The binder covers a surface of the target, an RCK C-terminal domain-containing protein from an unclassified Parcubacteria group organism, that runs from a helix bearing aromatic and basic side chains across an exposed strand to the loops beside it. No effect described here is measured in a lab: structures and outcomes alike are computed predictions.

Target sequence: MKIGRMRRKVKMKTINYETYIPVNSMVSGKTVRRVENESGLKISQVHNGLITPETCILPAPNMVLRPGMAVKVCGINRREFEKFRKVIFTRVIDGKEVY

Starting design, an 83-residue minibinder: DEDEEEEKEMVGELLVDNFAFFSAEKGNPASKEEIREFRKKVKEVIERLKGKSRRDVLEALKEEYKNNPILQQLINMHLQSLQ

The predicted pose of the binder on its target:
């Protein structure tokens, strides 16, 4: 059995991304669970304001996301990055999604 | 390697988005020109550091923008995320 291939696939180059939620983001007012379901990504950390250890709050499924919070996703590839980017940076302006 | 170049591109794209949207949240919005110049610099640094790590790119951008507190904060955020 080629254990190296399995470990290589598990260790494929991925990145962690952390970003502030922009004004008018379509995630504003949505729960963590809803955003995770829509994006297919696991939110690993939330910060209520500046990213410091003191602002870190553990994400709960019913926690509501707001502009100015920061969210972190871990171990994402290019496809997951594009989903994350689209989910966070799509804004709702005059009832329309704008990316 | 191709995967590392793609990762640098992804970090660069996210960093530009962060700059554009976070500066407005802080009440000091970057102009369209400032955003364009930053995007151009990010692309220049990635090309100059072809074959280098995304950490190298972030460190170079950190030095380039040492006098910009917003970009310093954002770049440091991404450096911490490399853990």
């Amino acid at each position: 059995m080629k254990i190296g291939r399995m470990r290589r696939k598990v260790k494929m180059k991925t990145i962690n991304y952390e970003t502030y939620i922009p004004v008018n983001s379509m995630v504003s007012g949505k729960t963590v669970r809803r955003v995770e379901n829509e994006s297919g990504l696991k939110i690993s950390q939330v910060h209520n304001g500046l990213i410091t250890p003191e602002t870190c709050i553990l994400p709960a499924p019913n926690m509501v996301l707001r502009p100015g919070m920061a969210v972190k996703v871990c171990g994402i590839n290019r496809r997951e990055f594009e989903k994350f980017r689209k989910v966070i940076f799509t804004r709702v302006i005059d009832g329309k999604e704008v990316y | 390697d191709e995967d590392e170049e793609e990762e640098k591109e992804m970090v660069g794209e996210l960093l530009v988005d962060n700059f554009a949207f976070f500066s407005a949240e802080k009440g000091n919005p970057a102009s369209k020109e400032e955003i364009r110049e930053f995007r151009k610099k990010v692309k220049e640094v990635i090309e100059r550091l072809k074959g280098k790590s995304r950490r190298d790119v972030l460190e170079a951008l950190k030095e380039e923008y040492k006098n910009n507190p917003i970009l310093q904060q954002l770049i440091n955020m991404h450096l911490q995320s490399l853990q």

The binder's helix 1 makes most of the contact. Its Met10, Leu14 and Phe21 lie along a hydrophobic strip that includes the target's Tyr17, Phe81, Phe89 and Pro22, while its Glu13 and Asp17 form salt bridges with the target's Arg78 and Arg85. From helix 4, the binder's Met77 reaches the target's Glu18, Tyr20 and Ile51. This design is the current lead as the rounds begin.

Round 1 tries Asp1Gln/Glu9Asp, and the predicted binding outcome against the current lead is a wash. The binder's position 1, in a loop, has no lasting target contact either way. Its Glu9, in helix 1, only grazes the target's Arg78, and the shorter aspartate loses that touch, apparently at no cost. Neither mutation is kept.

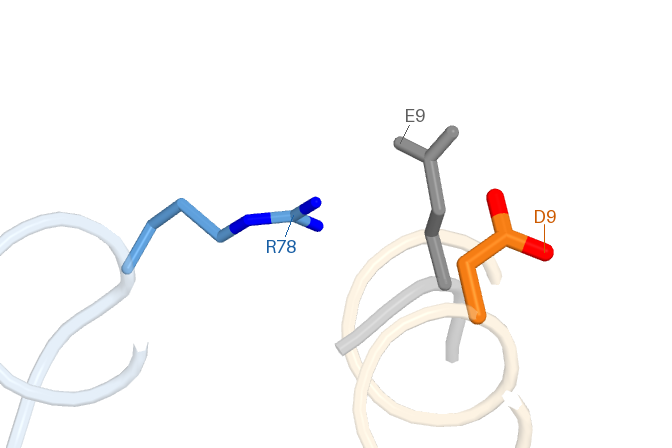
Glu9Asp near the target's Arg78, with the old side chain gray, the new one orange and target residues blue, as in all the close-ups. Here and below, any dashes link polar atoms that lie close in one sampled model; only those that persist from model to model count as bonds in the text.

In round 2, the Asp3Glu/Met10Phe/Phe22Met variant is predicted to underperform the current lead. All three sites are in helix 1. Originally Asp3 lies against the target's Lys13, Phe22 against its Tyr20, and Met10 among its Ile15, Tyr17, Arg78 and Phe81. The variant cannot be placed reliably, so its contacts are unknown. A rigid ring may fit poorly where flexible methionine sits, but the other mutations could contribute.

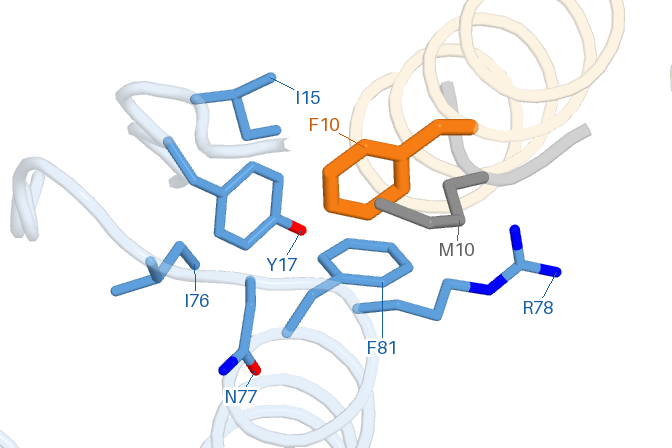
Met10Phe among the target's Ile15, Tyr17, Arg78 and Phe81.

Round 3 puts Glu6Arg/Met10Val/Glu25Asn into the current lead and shifts predicted binding unfavorably. Again no dependable complex emerges. Arginine replaces an acid lying against the target's Arg78, which could cause repulsion. Valine is shorter than methionine and less suited to a helix, and asparagine shortens a side chain that rests on the target's Val23. These possible costs cannot be separated.

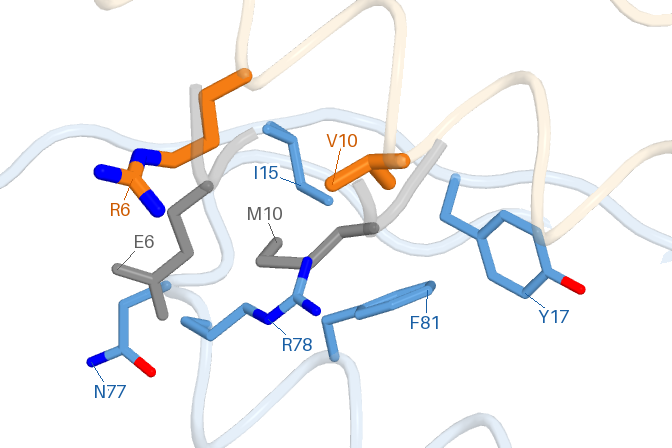
Met10Val and Glu6Arg near the target's Tyr17, Arg78 and Phe81.

The round 4 binder, with Glu9Lys/Met10Phe/Asp17Glu, is a weaker predicted hit than the current lead. Its placement is also uncertain. Lysine brings positive charge near the target's Arg78, and glutamate lengthens the acid paired with the target's Arg85. Met10 replacement is common to all three losses so far, which suggests that its long, unbranched side chain matters, though it never changes alone.

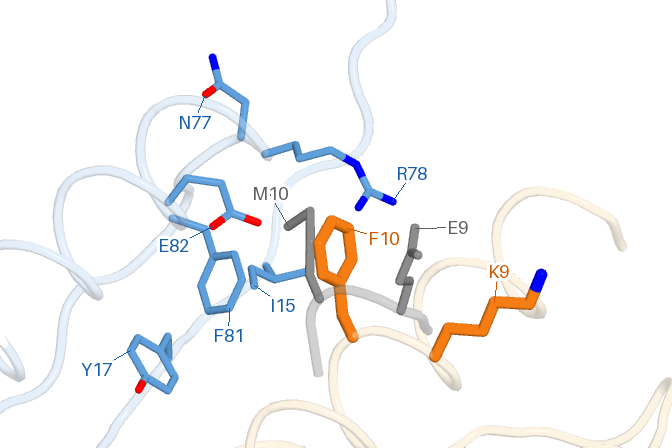
Met10Phe and Glu9Lys near the target's Tyr17, Arg78, Phe81 and Glu82.

For Asn28Ile/Ala60Val/His78Glu in round 5, the computed result is neither gain nor loss. The binder's positions 28, in a loop, and 60, in helix 3, make no lasting contact before or after. Position 78, in helix 4, only brushes the target's Tyr17 and Glu18 as either residue. The binder's Leu14 and Asn18 gain packing on the target's Thr19 without evident benefit, and the lead stands.

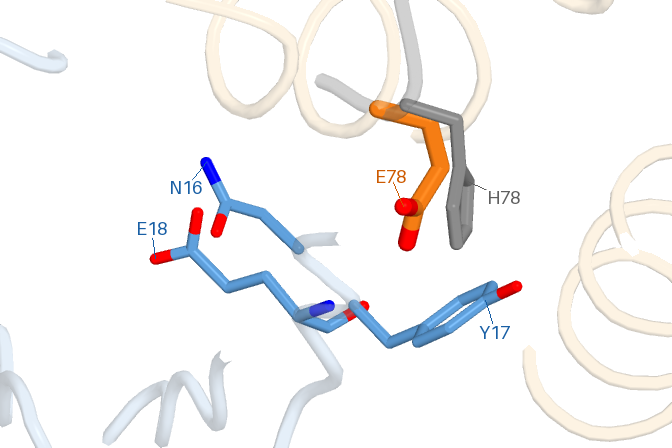
His78Glu beside the target's Asn16, Tyr17 and Glu18.

Round 6's Glu4Gln/Glu13Met/Phe21Leu variant parallels the current lead in predicted binding. The binder's position 4 stays clear of the target. Methionine at 13 gives up salt bridges to the target's Arg78 and Arg85, but packs against Phe81 and Arg85 and removes a like charge near its Glu82, perhaps an even trade. Leucine at 21 keeps the same target neighbors, Pro22, Phe89 and Arg91, so a ring seems unnecessary there. The mutations are not kept.

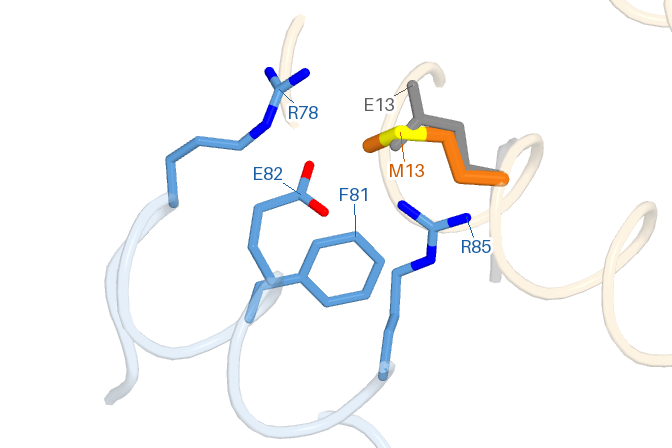
Glu13Met beside the target's Arg78, Phe81, Glu82 and Arg85.

Glu6Gly/Asp17Gly, in round 7, leaves modelled binding where it was, and the lead is unchanged. With no side chains, these positions barely reach the target's Arg78 and Phe89, and the salt bridge from 17 to its Arg85 disappears. The binder's Glu13 gains packing on that arginine and may compensate. Neither lost acid appears essential, as is common for solvent-exposed charges.

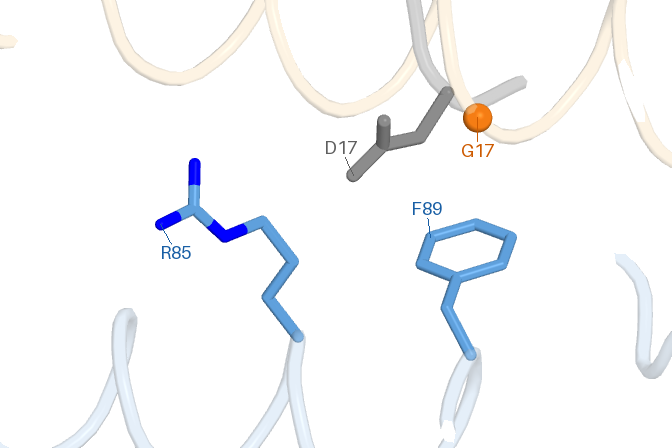
Asp17Gly beside the target's Arg85 and Phe89.

The round 8 binder, with Phe21Val/Met77Leu/Gln80Phe, is a far stronger predicted hit than the current lead. Valine retains the target's Pro22, Phe89 and Arg91. Leucine at 77 keeps the target's Glu18, Tyr20 and Ile51 and adds Thr19. In helix 4, Gln80 has no lasting contact, whereas phenylalanine settles against the target's His47, Ile51, Thr52 and Pro53.

Covering this largely nonpolar loop patch is a plausible source of the gain, although no mutation is isolated. Elsewhere, the binder's Arg54 gains a hydrogen bond to the backbone of the target's Asn16, while its Asp3 and Met10 lose the target's Lys13 and Ile15, respectively. All three mutations carry forward as the current lead.

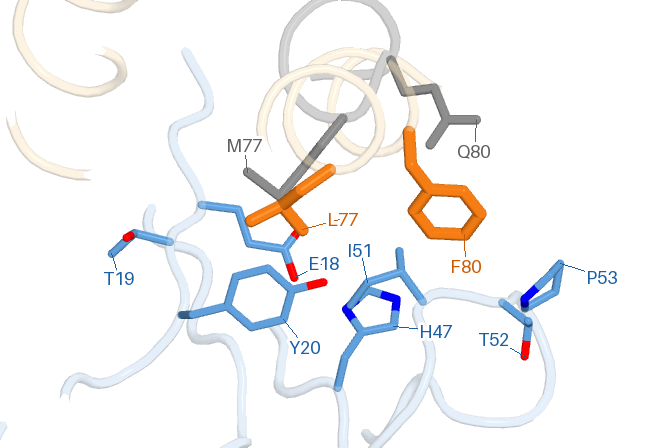
Met77Leu and Gln80Phe against the target's Tyr20, His47, Ile51, Thr52 and Pro53.

Round 9 brings Leu77Ser/Phe80Tyr/Ser81Ala, for a large predicted loss against the current lead. Serine at 77 trades broad packing for a hydrogen bond to the backbone of the target's Ile51, and tyrosine at 80 holds no lasting contact. Alanine at 81 loses serine's hydrogen bond with the target's Lys72 and barely meets its Glu18. Helix 1 contacts shift too, with Leu14 leaving the target's Phe89. More polar residues at 77 and 80 probably weaken the helix 4 anchor.

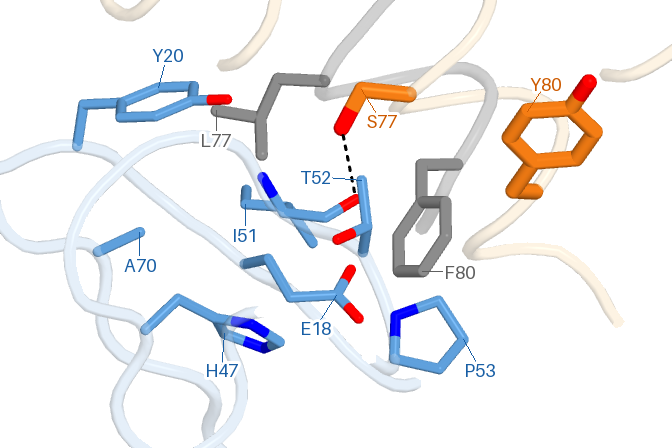
Leu77Ser and Phe80Tyr near the target's Tyr20, His47, Ile51 and Pro53.

Round 10's Glu25His/Phe80Arg variant falls far below the current lead in predicted binding. In the lead, Glu25 lies on the target's Pro22 and Val23 and hydrogen-bonds to the Val23 backbone; histidine merely grazes the target's Gly68. Arginine at 80 barely reaches the target's Ile51, perhaps because a charged group is costly to bury there. The binder's Leu14 again leaves the target's Phe89, suggesting a shift of the whole binder.

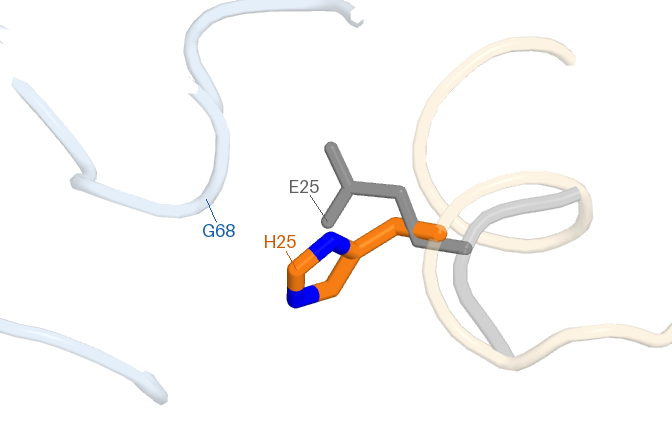
Glu25His near the target's Gly68, with the old binder laid onto the new pose.

Placed in the current lead in round 11, Glu4Val/Met10Asp/Val21Trp sharply worsens predicted binding. No reliable arrangement is found. Valine cannot keep the salt bridge that Glu4 makes with the target's Lys13 in this lead. Aspartate puts a charge where methionine meets the target's Tyr17 and Phe81, and tryptophan may be too bulky between its Pro22 and Phe89.

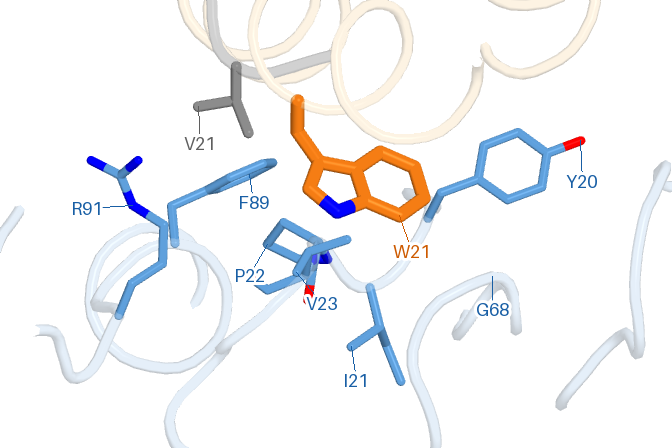
Val21Trp near the target's Pro22, Phe89 and Arg91.

With Met10Arg/Val11Pro, the round 12 binder is a much weaker predicted hit than the current lead. Its position on the target is unresolved. Arginine would bring charge into the aromatic site beside the target's own Arg78. Val11 only skims the target's Tyr17, but proline lacks a backbone NH and could distort helix 1. Either might suffice.

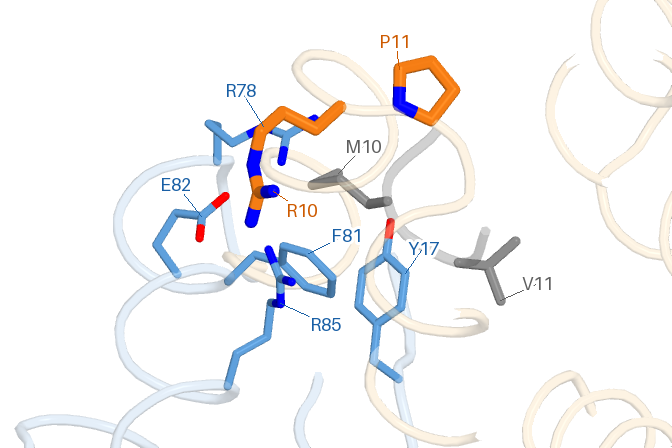
Met10Arg and Val11Pro near the target's Tyr17, Arg78 and Phe81, with the variant laid onto the earlier design's pose.

In round 13, the predicted outcome for Asp17Leu/Asn18Gln is a gain over the current lead. Leucine gives up the salt bridge to the target's Arg85 and packs against that residue and Phe89. Glutamine keeps asparagine's hydrogen bond to the target's Thr19 and also reaches Phe89. The binder's Leu14 trades contact with the target's Thr19 for Arg85. Better coverage of the Phe89 ring and the arginine's nonpolar stem probably explains the gain, and the pair joins the current lead.

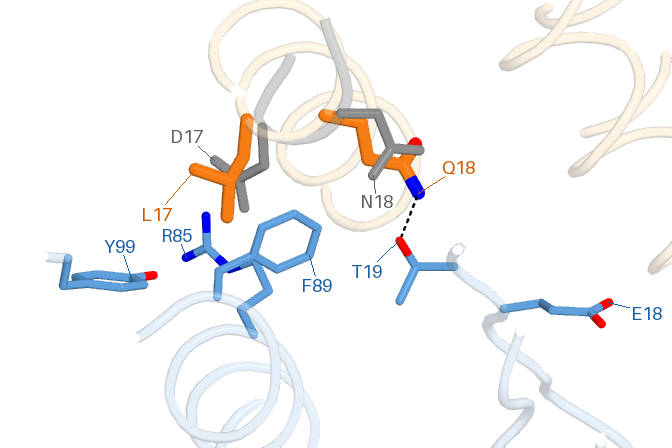
Asp17Leu and Asn18Gln beside the target's Thr19, Arg85 and Phe89.

Round 14's Val21Tyr/His78Asn variant is predicted to underperform the current lead by a wide margin. Position 78 only brushes the target's Glu18 either way. Tyrosine at 21 keeps the target's Phe89 but swaps Pro22 for Arg91, while the binder's Gln18 and Phe22 both lose Phe89. Phenylalanine fits here in the starting design, so the trouble may be the added hydroxyl or a tighter fit in this lead.

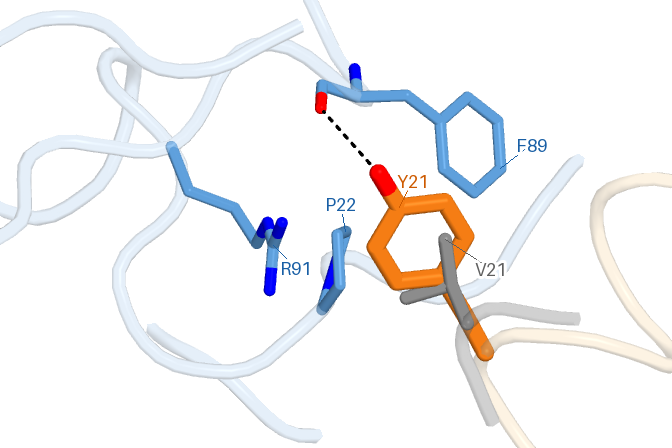
Val21Tyr beside the target's Pro22, Phe89 and Arg91.

Round 15 introduces Leu17Glu/Leu77Met, which moves predicted binding down from the current lead. Glutamate restores a salt bridge to the target's Arg85, keeps Phe89 and hydrogen-bonds to its Tyr99. Methionine keeps the target's Tyr20 and Ile51 but loses Glu18 and Thr19. The binder's Leu14 leaves the target's Arg85, and its Ser81 loses the bond to the target's Lys72. The added polar contacts apparently do not repay the lost packing.

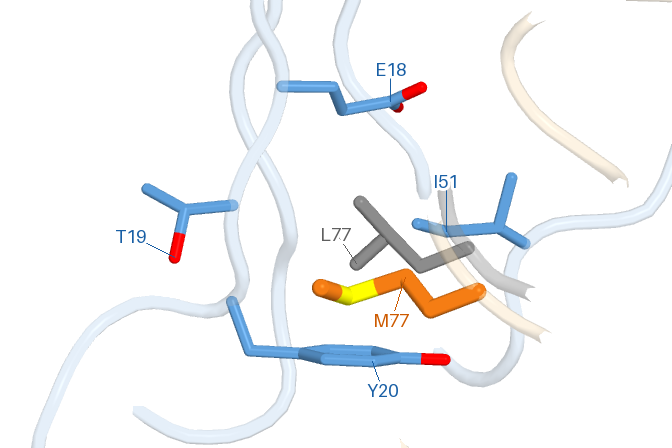
Leu77Met against the target's Glu18, Thr19, Tyr20 and Ile51.

The binder with Asp3Glu/Glu25Ile, in round 16, is a far weaker predicted hit than the current lead. Position 3 moves from the target's Lys13 to its Met12. Isoleucine still lies on the target's Pro22 and Val23, but its side chain cannot hydrogen-bond to the Val23 backbone. That lost bond is a likely contributor, though such modest contact changes do not fully explain so large a drop.

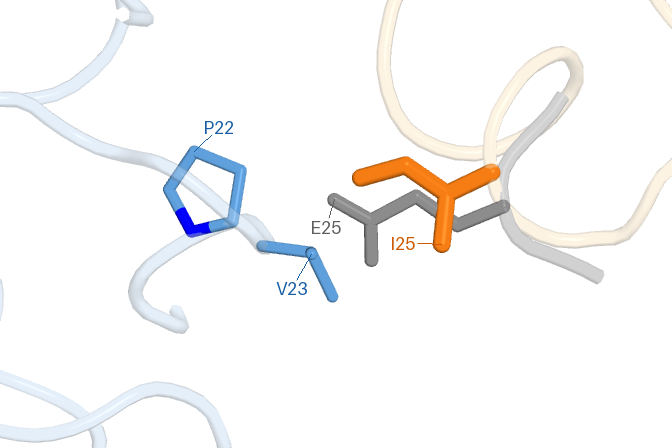
Glu25Ile beside the target's Pro22 and Val23.

For Glu7Ile/Gln18Ser/Leu77Phe in round 17, the predicted outcome against the current lead is a large loss. Isoleucine at 7 keeps the target's Ile15 and adds Lys13. Serine at 18 loses the hydrogen bond to the target's Thr19 and scarcely reaches Phe89. Phenylalanine at 77, like methionine in round 15, holds the target's Tyr20 and Ile51 but misses Glu18 and Thr19. The binder's Met10, Arg54 and Gln73 also lose contacts along that strand, suggesting a poorer fit overall.

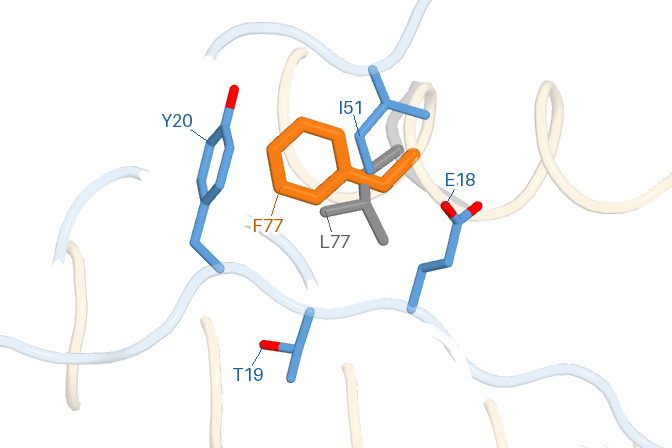
Leu77Phe against the target's Glu18, Thr19, Tyr20 and Ile51.

The best design overall is the round 13 lead, carrying Asp17Leu/Asn18Gln/Phe21Val/Met77Leu/Gln80Phe. Its modelled interface is confident, and it is predicted to bind far better than the start.

Final design: DEDEEEEKEMVGELLVLQFAVFSAEKGNPASKEEIREFRKKVKEVIERLKGKSRRDVLEALKEEYKNNPILQQLINLHLFSLQ

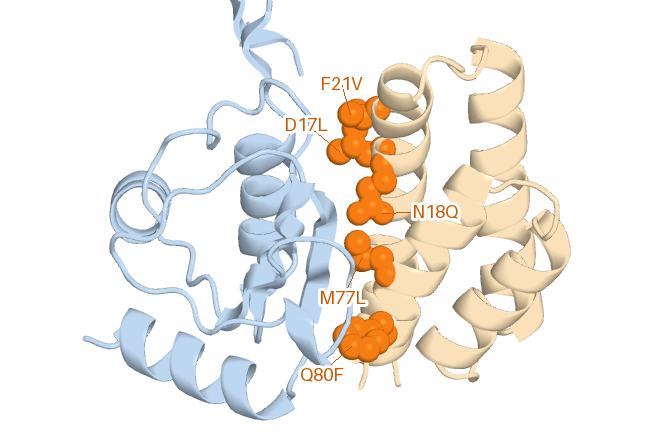
The final complex, with the target pale blue, the binder pale orange and side chains that differ from the start as orange spheres.

The predictions favor two well-fitted hydrophobic anchors on this target. On the binder's helix 1, that means flexible methionine at 10 against the target's Tyr17 and Phe81, leucines at 14 and 17 over its Arg85 and Phe89, and compact valine at 21 with Phe22 around its Pro22. On helix 4, it means leucine at 77 across the target's Glu18 to Tyr20, and phenylalanine at 80 on its Ile51 to Pro53 loop.

Around these anchors, the favored polar contacts run from the binder's Gln18, Glu25, Arg54 and Ser81 to the target's Thr19, Val23, Asn16 and Lys72, respectively. Salt bridges from the binder's positions 13 and 17 to the target's arginines look dispensable. The predictions argue against replacing the binder's Met10 or Glu25, and against proline within helix 1, tyrosine or tryptophan at 21, a short side chain at 18, and polar or charged residues at 77 and 80. Because every round combines mutations, these single-position preferences remain inferences.